Designing an antibody Fv against a PadR family regulator

The site on this PadR family transcriptional regulator, from the Terrabacteria group, poses a problem of mixed chemistry. Acidic and basic side chains alternate along a strand, flanked by helices with small nonpolar patches and exposed backbone. A binder must accommodate both signs of charge at close quarters while finding surface to pack against. All structures and binding outcomes here were computed, and none was measured.

Target sequence: MSATPPLTPAVFHILLALSSGERHGYGIMKQVESDTQGKVTMGPGTLYGSLKRMLDAGLVRESDKRVDPEMDDERRIYYQITGVGTQALNVELERYKRIVTLAQERKLYPKTYSL

Starting Fv: VH: QVQLQQSGAELVKPGASVKLSCKASGYKKKRDYQYWVKQRPGQGLEWIGEIFPKTGFTNFNEKFKSKATLTVDKSSSTAYMQLSSLTSEDSAVYYCTRTSSFEYWGQGTLVTVSA VL: DIQMTQSPASLSVSVGETVTITCRASENIGHNLAWYQQKQGKSPQLLVYAASYLADGVPSRFSGSGSGTQYSLKINSLQSEDFGSYYCQHSGHQGTTFGGGTKLEIK

Here is the predicted structure of the unmutated complex.
Amino acid sequence: MSATPPLTPAVFHILLALSSGERHGYGIMKQVESDTQGKVTMGPGTLYGSLKRMLDAGLVRESDKRVDPEMDDERRIYYQITGVGTQALNVELERYKRIVTLAQERKLYPKTYSL
Amino acid sequence: QVQLQQSGAELVKPGASVKLSCKASGYKKKRDYQYWVKQRPGQGLEWIGEIFPKTGFTNFNEKFKSKATLTVDKSSSTAYMQLSSLTSEDSAVYYCTRTSSFEYWGQGTLVTVSA
Amino acid sequence: DIQMTQSPASLSVSVGETVTITCRASENIGHNLAWYQQKQGKSPQLLVYAASYLADGVPSRFSGSGSGTQYSLKINSLQSEDFGSYYCQHSGHQGTTFGGGTKLEIK
Repeated sequence: MSATPPLTPAVFHILLALSSGERHGYGIMKQVESDTQGKVTMGPGTLYGSLKRMLDAGLVRESDKRVDPEMDDERRIYYQITGVGTQALNVELERYKRIVTLAQERKLYPKTYSL
Repeated sequence: QVQLQQSGAELVKPGASVKLSCKASGYKKKRDYQYWVKQRPGQGLEWIGEIFPKTGFTNFNEKFKSKATLTVDKSSSTAYMQLSSLTSEDSAVYYCTRTSSFEYWGQGTLVTVSA
Repeated sequence: DIQMTQSPASLSVSVGETVTITCRASENIGHNLAWYQQKQGKSPQLLVYAASYLADGVPSRFSGSGSGTQYSLKINSLQSEDFGSYYCQHSGHQGTTFGGGTKLEIK
């Protein structure tokens, strides 16, 4: 129906990190690292560049600045996934599910391996 | 000073449609969502949905997907909500709001649906 | 589908007393919870955001607390201008939900 281009890996991982709650930038980077067991790390340049594009597209929104009580006294911008962002994430997840299914049909990926 | 100015009260017949407006002044953020909230007389608040003015993308409370249509006119900084197929259940005050914490509220528009 | 259960539905108290209003979420919502005050005939006004941060201009007698699924709004030393209705609210990836409201009446 509507054309939805694939998400970049950075955008995908940021949305996934925010699906469990709002986070400031450093919190996003740590969650991405945790979600991928260290296989994906994201520097500040990639993070904030991606966030800017995601804000422009309405995939995320800014929350009010506040202090993270477990870090320092600096007020930080928190980011929240939006309903549009959730839709984009789900479309991408369905695309990955289809790719995994195809790999299994081609005997490249065992049927009983679950994600 | 941020102000959200809503259109005046509406008295309408069942089955009709009505289009409400919300004009923002003093609000400079272009990457923020605009939201709509319903309040029936003597009752609580219900979120209707949201629109991202930059793209026109929307996200709705499922209850209101077939009732409400959200649009924006970026040149006038005015958001619109059309309510269709009106019934007595649609008699309410309708608010427009801004920011993810609903920091700014319009004054509300009373819609009365009466035969 | 996050449900917000707010209690009590109404409360009658005297000026100077301390009031606590609670809000329970059907699942963990972290710190993304806000509180609003609505005086009769007026638009709601933000009191607390991110569970515990006071909005600009809100008197320090108001405070918010909680995390996970349990949240509270506390009003110390109630003033006559504090009567009205209070609502909690959550916004997340599933959308926005308000609690049912608490009507605060001054004896």

Numbering runs sequentially along each chain, without an antibody numbering scheme. Binder residues carry the prefix VH or VL, and all others belong to the target.

In the starting model, VH covered the helix end from L55 to G58 and held R61 through VH Y35 and VH E50, while VL lay along D64 to V67. This Fv served as the initial working design, and each trial was built on and compared with the best design so far.

Trial 1 combined VH E50L, VH S101A, VL Y49M and VL S91I. Predicted binding was greatly reduced, and no reliable complex emerged. The mutations removed the carboxylate that paired VH E50 with R61, the hydroxyl that bonded VH S101 to D64, and the VL Y49 ring against D64. Nonpolar replacements probably served these charged partners poorly.

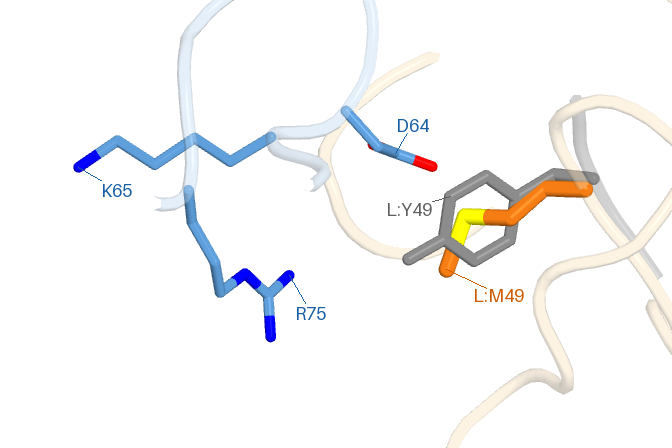
VL Y49M laid onto the earlier pose near D64, K65 and R75, with the old side chain gray, the new one orange and target residues blue. In every panel, a dashed line is a polar contact in that particular model; only those that persist from model to model count as bonds in the text.

Trial 2 paired VH F52H, in CDR-H2, with VL H93P, in CDR-L3, and the modelled interface improved. Histidine kept the phenylalanine's packing on D56, A57 and G58 and added a hydrogen bond to the L55 backbone, plausibly because a polar ring suits a helix end with free carbonyls. VL P93 gave up contacts with S19 and T86 to rest on I81 and form a backbone hydrogen bond with G83. VH K29 also gained a salt bridge to E62. Neither mutation could be credited alone, and both entered the working design.

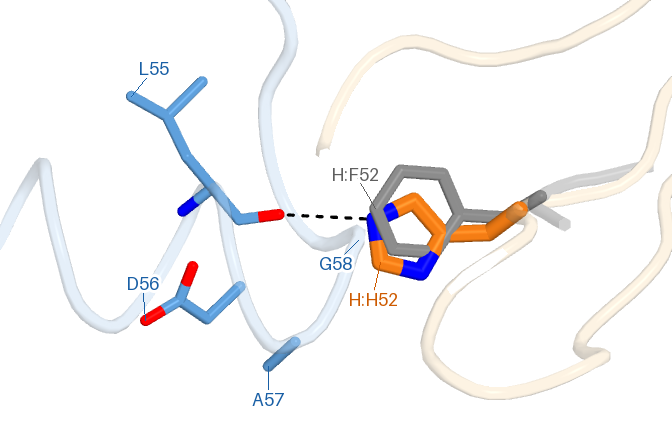
VH F52H beside L55, D56, A57 and G58.

Trial 3 introduced VH Y33N and VL S91N. Predicted binding was reduced. The CDR-H1 tyrosine had covered G58 and T82 and bonded to the G58 backbone, whereas the shorter asparagine made no lasting contact. VL N91 gained hydrogen bonds to R61, but these apparently could not offset the missing ring and a new approach of VH D32 to the like-charged E62.

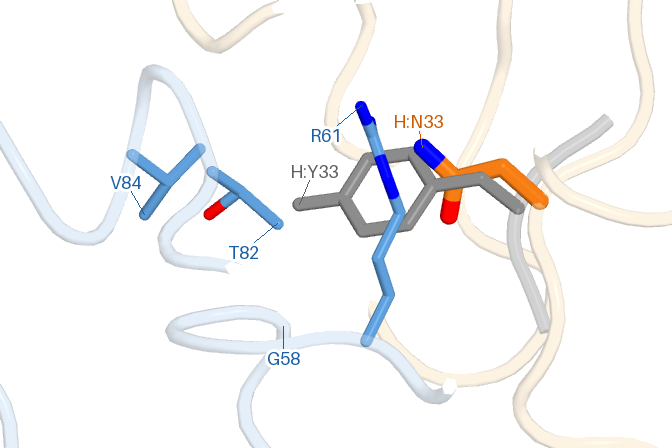
VH Y33N near G58, R61, T82 and V84.

With VH T55H, VH T58Y, VH S100E and VL S91H in trial 4, the modelled interface deteriorated sharply, leaving no dependable pose. All four enlarged small side chains that lay near A57, V84, R61 and Q80, respectively. Crowding was a possible cause, and the glutamate might also have been repelled by E62.

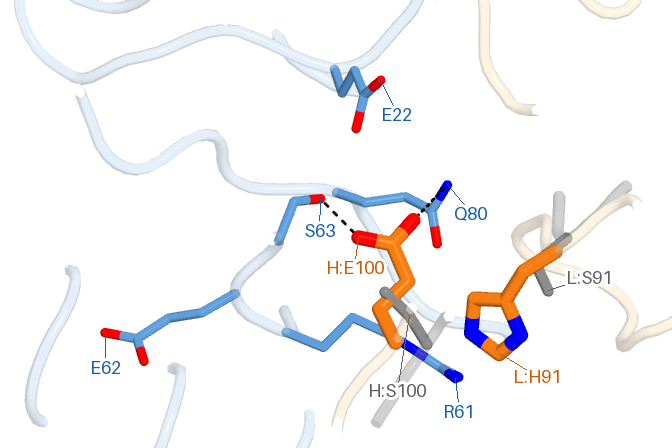
VH S100E and VL S91H near E22, R61, E62, S63 and Q80.

Trial 5 brought VH R31Y, VH K54Y, VH F57L and VL N32S, and predicted binding was essentially unchanged. Both salt bridges to D56 disappeared, but VH Y31 and VL S32 formed hydrogen bonds to E62 and E22, respectively, and VH L57 still covered V84. Gains may have balanced losses, suggesting that ion pairs with D56 were replaceable. The working design stayed as it was.

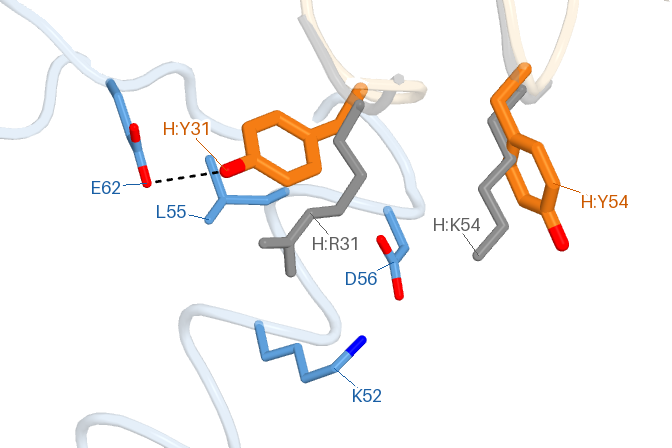
VH R31Y and VH K54Y near K52, L55, D56 and E62.

Trial 6 made VH K29R, VH Y33N, VH E50D and VH K54R. Predicted binding fell steeply, and the Fv could not be placed with confidence. Three mutations preserved charge but altered reach, so the shorter VH D50, for instance, may have fallen short of R61. The ring over G58 and T82 was also removed again.

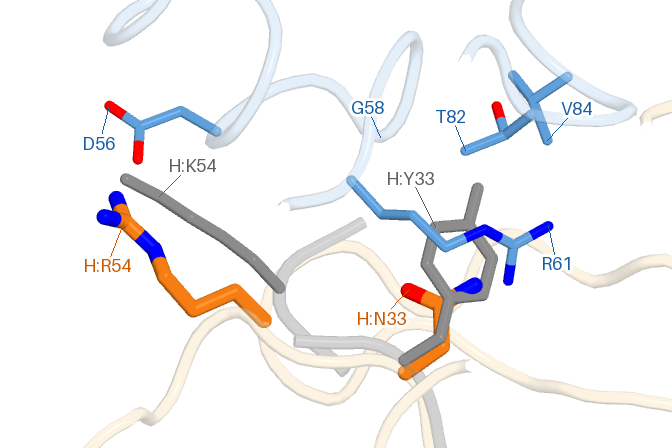
VH Y33N and VH K54R laid onto the earlier pose near D56, G58, R61 and T82.

In trial 7, VH H52L, VL N32S, VL Y49R and VL G92E made the modelled interface much worse, with no credible binding pose. Leucine could not supply the histidine's hydrogen bond to L55. Arginine replaced a framework tyrosine that had touched D64 and bonded to R75, possibly setting two positive charges against each other.

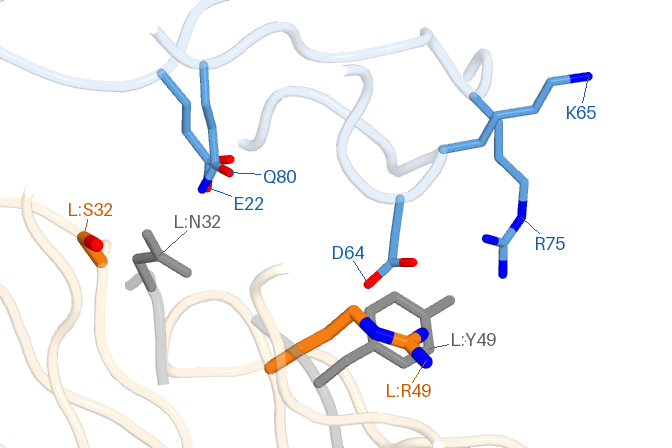
VL Y49R and VL N32S near E22, D64, K65, R75 and Q80.

Trial 8 coupled VH H52P with VL Y53E. Predicted binding was severely reduced, and no trustworthy pose remained. Proline removed the ring bonded to L55 and may have distorted CDR-H2. Glutamate might have complemented R66 in charge, but it lacked the flat face with which VL Y53 had packed there while bonding to the V67 backbone.

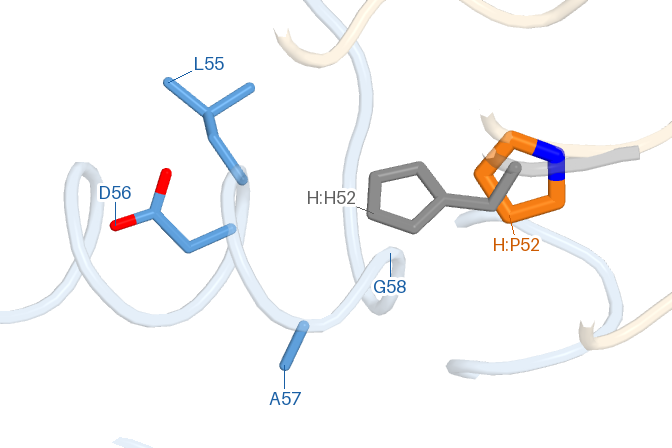
VH H52P laid onto the earlier pose beside L55, D56, A57 and G58.

Trial 9 combined VH Y33F, VH K54L, VH S100N and VL N32K, and predicted binding was improved. In CDR-L1, the asparagine had only grazed E22 and Q80, whereas the long, positive lysine formed salt bridges with both E22 and D64 and a hydrogen bond to S63. VH F33 lost the bond to G58 but packed against G58, R61 and T82, suggesting that the ring mattered more than its hydroxyl. VH L54 stayed against D56 without a salt bridge, and VH N100 in CDR-H3 reached S63 as well as R61. Their separate contributions were unresolved, and all four joined the working design.

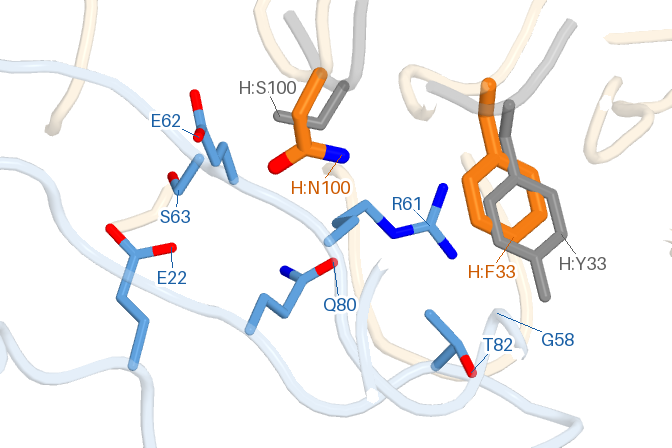
VH Y33F and VH S100N near G58, R61, S63 and T82.

After VH K29H, VH F57L, VL A50R and VL P93T in trial 10, the modelled interface deteriorated markedly. VH H29 lost the salt bridge to E62. VL R50 paired with E22 but sat close to the positive R66, and VL K32 lost its bonds to E22 and S63. VH L57 and VL T93 preserved their predecessors' contacts, so the rearranged charges seemed the likelier cause.

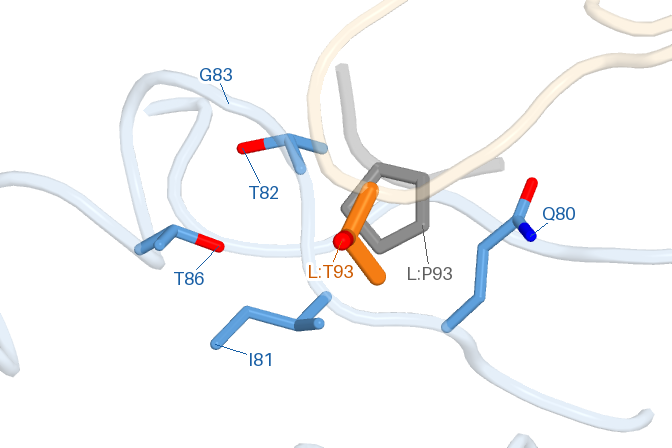
VL P93T beside Q80, I81, T82, G83 and T86.

Trial 11 tested VH K29R, VH R31I, VH E50W and VL P93K. Predicted binding dropped heavily, with no well-defined complex. Isoleucine could not pair with D56, and tryptophan put bulk in place of the acid facing R61. Lysine may also have loosened the loop that VL P93 had held against I81 and G83.

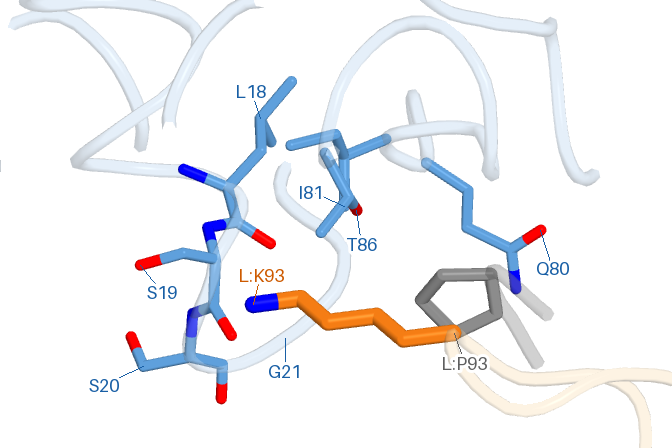
VL P93K laid onto the earlier pose near S19, Q80, I81 and T86.

Trial 12 made VH T55V, VL K32N, VL G92R and VL P93T, and predicted binding was greatly reduced. Restoring asparagine at VL 32 erased the salt bridges to E22 and D64, which supported a role for the lysine without isolating it. VL T93 bonded to the I81 backbone in place of G83, and VH N100 left R61 and S63. VH V55 still touched A57, while VL R92 only brushed Q80.

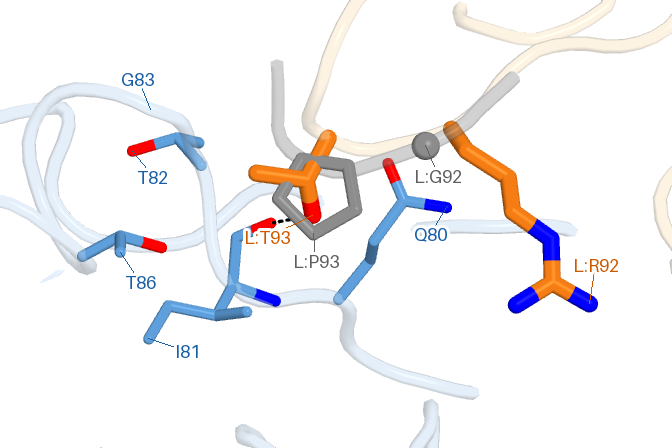
VL P93T and VL G92R near Q80, I81, T82 and G83.

VH F33D, VH Y35D, VL Y49V and VL Y53R formed trial 13. The modelled interface deteriorated badly and had no reliable geometry. Four rings were lost, two around R61 and two against R66. Aspartates offered R61 opposite charge but probably too little reach or surface, and VL R53 risked repulsion from R66.

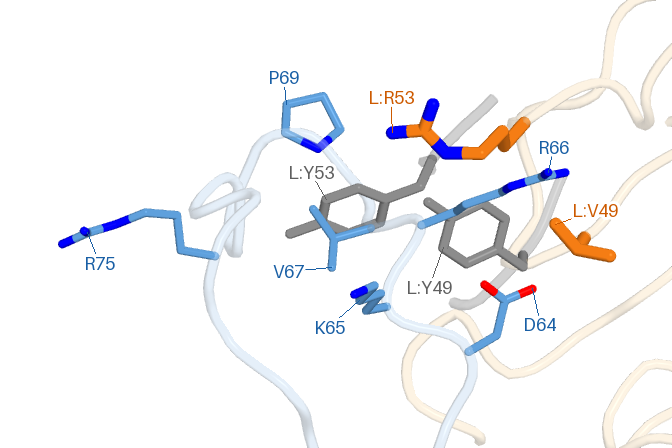
VL Y49V and VL Y53R near D64, K65, R66 and V67.

Trial 14 introduced VH R31L, VH F33K, VL Y49L and VL Y53L. Predicted binding was far weaker, and the Fv's placement was uncertain. The VL leucines retained nonpolar bulk but could not reproduce the tyrosines' hydrogen bonds to the K65 and V67 backbone. VH L31 gave up the D56 salt bridge, and VH K33 put a positive charge where a ring had met R61.

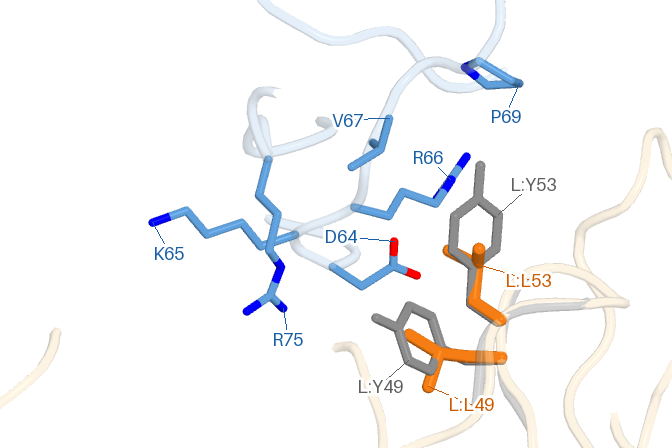
VL Y49L and VL Y53L laid onto the earlier pose near K65, R66 and V67.

Trial 15 paired VH K28V with VL Y53N, and the modelled interface suffered a large decline. VH 28 made no persistent contact before or after, while VL N53 lost the tyrosine's hold on both R66 and V67. That pointed toward VL 53, although VH K29 also lost its salt bridge to E62, so an indirect effect of the neighboring valine remained possible.

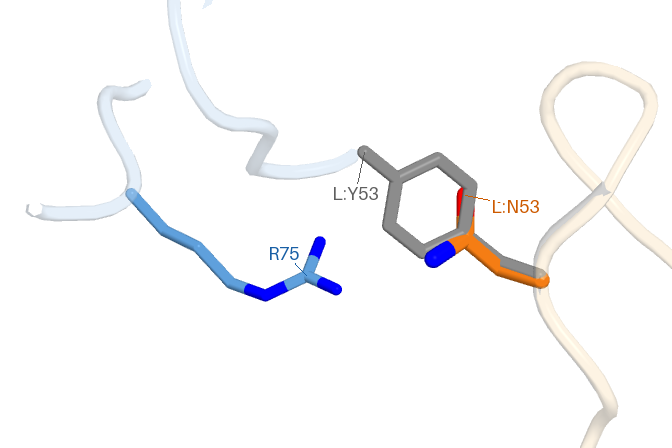
VL Y53N near R75, with the old binder laid onto the new pose.

Trial 16 combined VH F33N, VH Y35D, VH T55Y and VL A50Q. Predicted binding was strongly reduced, and no convincing pose was found. The rings beside R61 were again removed, while larger side chains may have crowded A57 and R66.

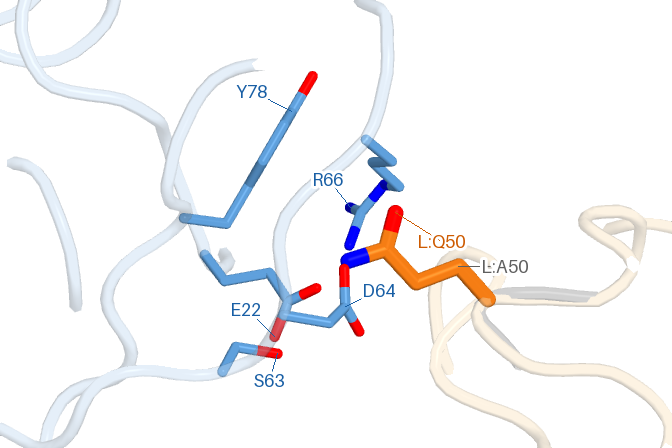
VL A50Q laid onto the earlier pose near E22, S63, D64 and R66.

The best design overall came from trial 9, carrying VH Y33F, VH F52H, VH K54L, VH S100N, VL N32K and VL H93P. Its predicted binding was greatly improved over the start, and its interface was modelled with confidence.

Final Fv: VH: QVQLQQSGAELVKPGASVKLSCKASGYKKKRDFQYWVKQRPGQGLEWIGEIHPLTGFTNFNEKFKSKATLTVDKSSSTAYMQLSSLTSEDSAVYYCTRTNSFEYWGQGTLVTVSA VL: DIQMTQSPASLSVSVGETVTITCRASENIGHKLAWYQQKQGKSPQLLVYAASYLADGVPSRFSGSGSGTQYSLKINSLQSEDFGSYYCQHSGPQGTTFGGGTKLEIK

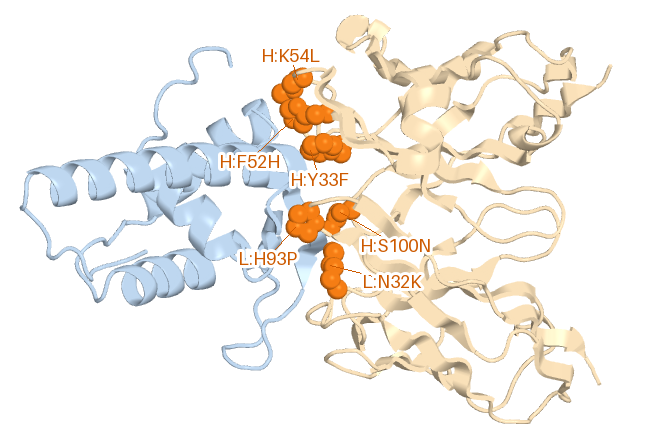
The final complex, with the target pale blue, the binder pale orange and side chains that differ from the start as orange spheres.

For this target, the predictions favored aromatic rings around the arginines: VH F33 and VH Y35 at R61, and VL Y49 and VL Y53 at R66, where the tyrosines also bonded to nearby backbone. They favored well-placed opposite charges, with VH E50 facing R61, VH K29 facing E62, and VL K32 spanning E22 and D64. A polar ring at VH 52 suited the helix end, and proline at VL 93 suited I81 and G83, whereas VH 54 did not need a charge.

Since mutations always came in groups, these preferences remained inferences. The predictions argued against replacing the rings with small or aliphatic side chains, placing positive charge beside R61 or R66, and adding bulk at snug positions such as VL A50 and VH T55.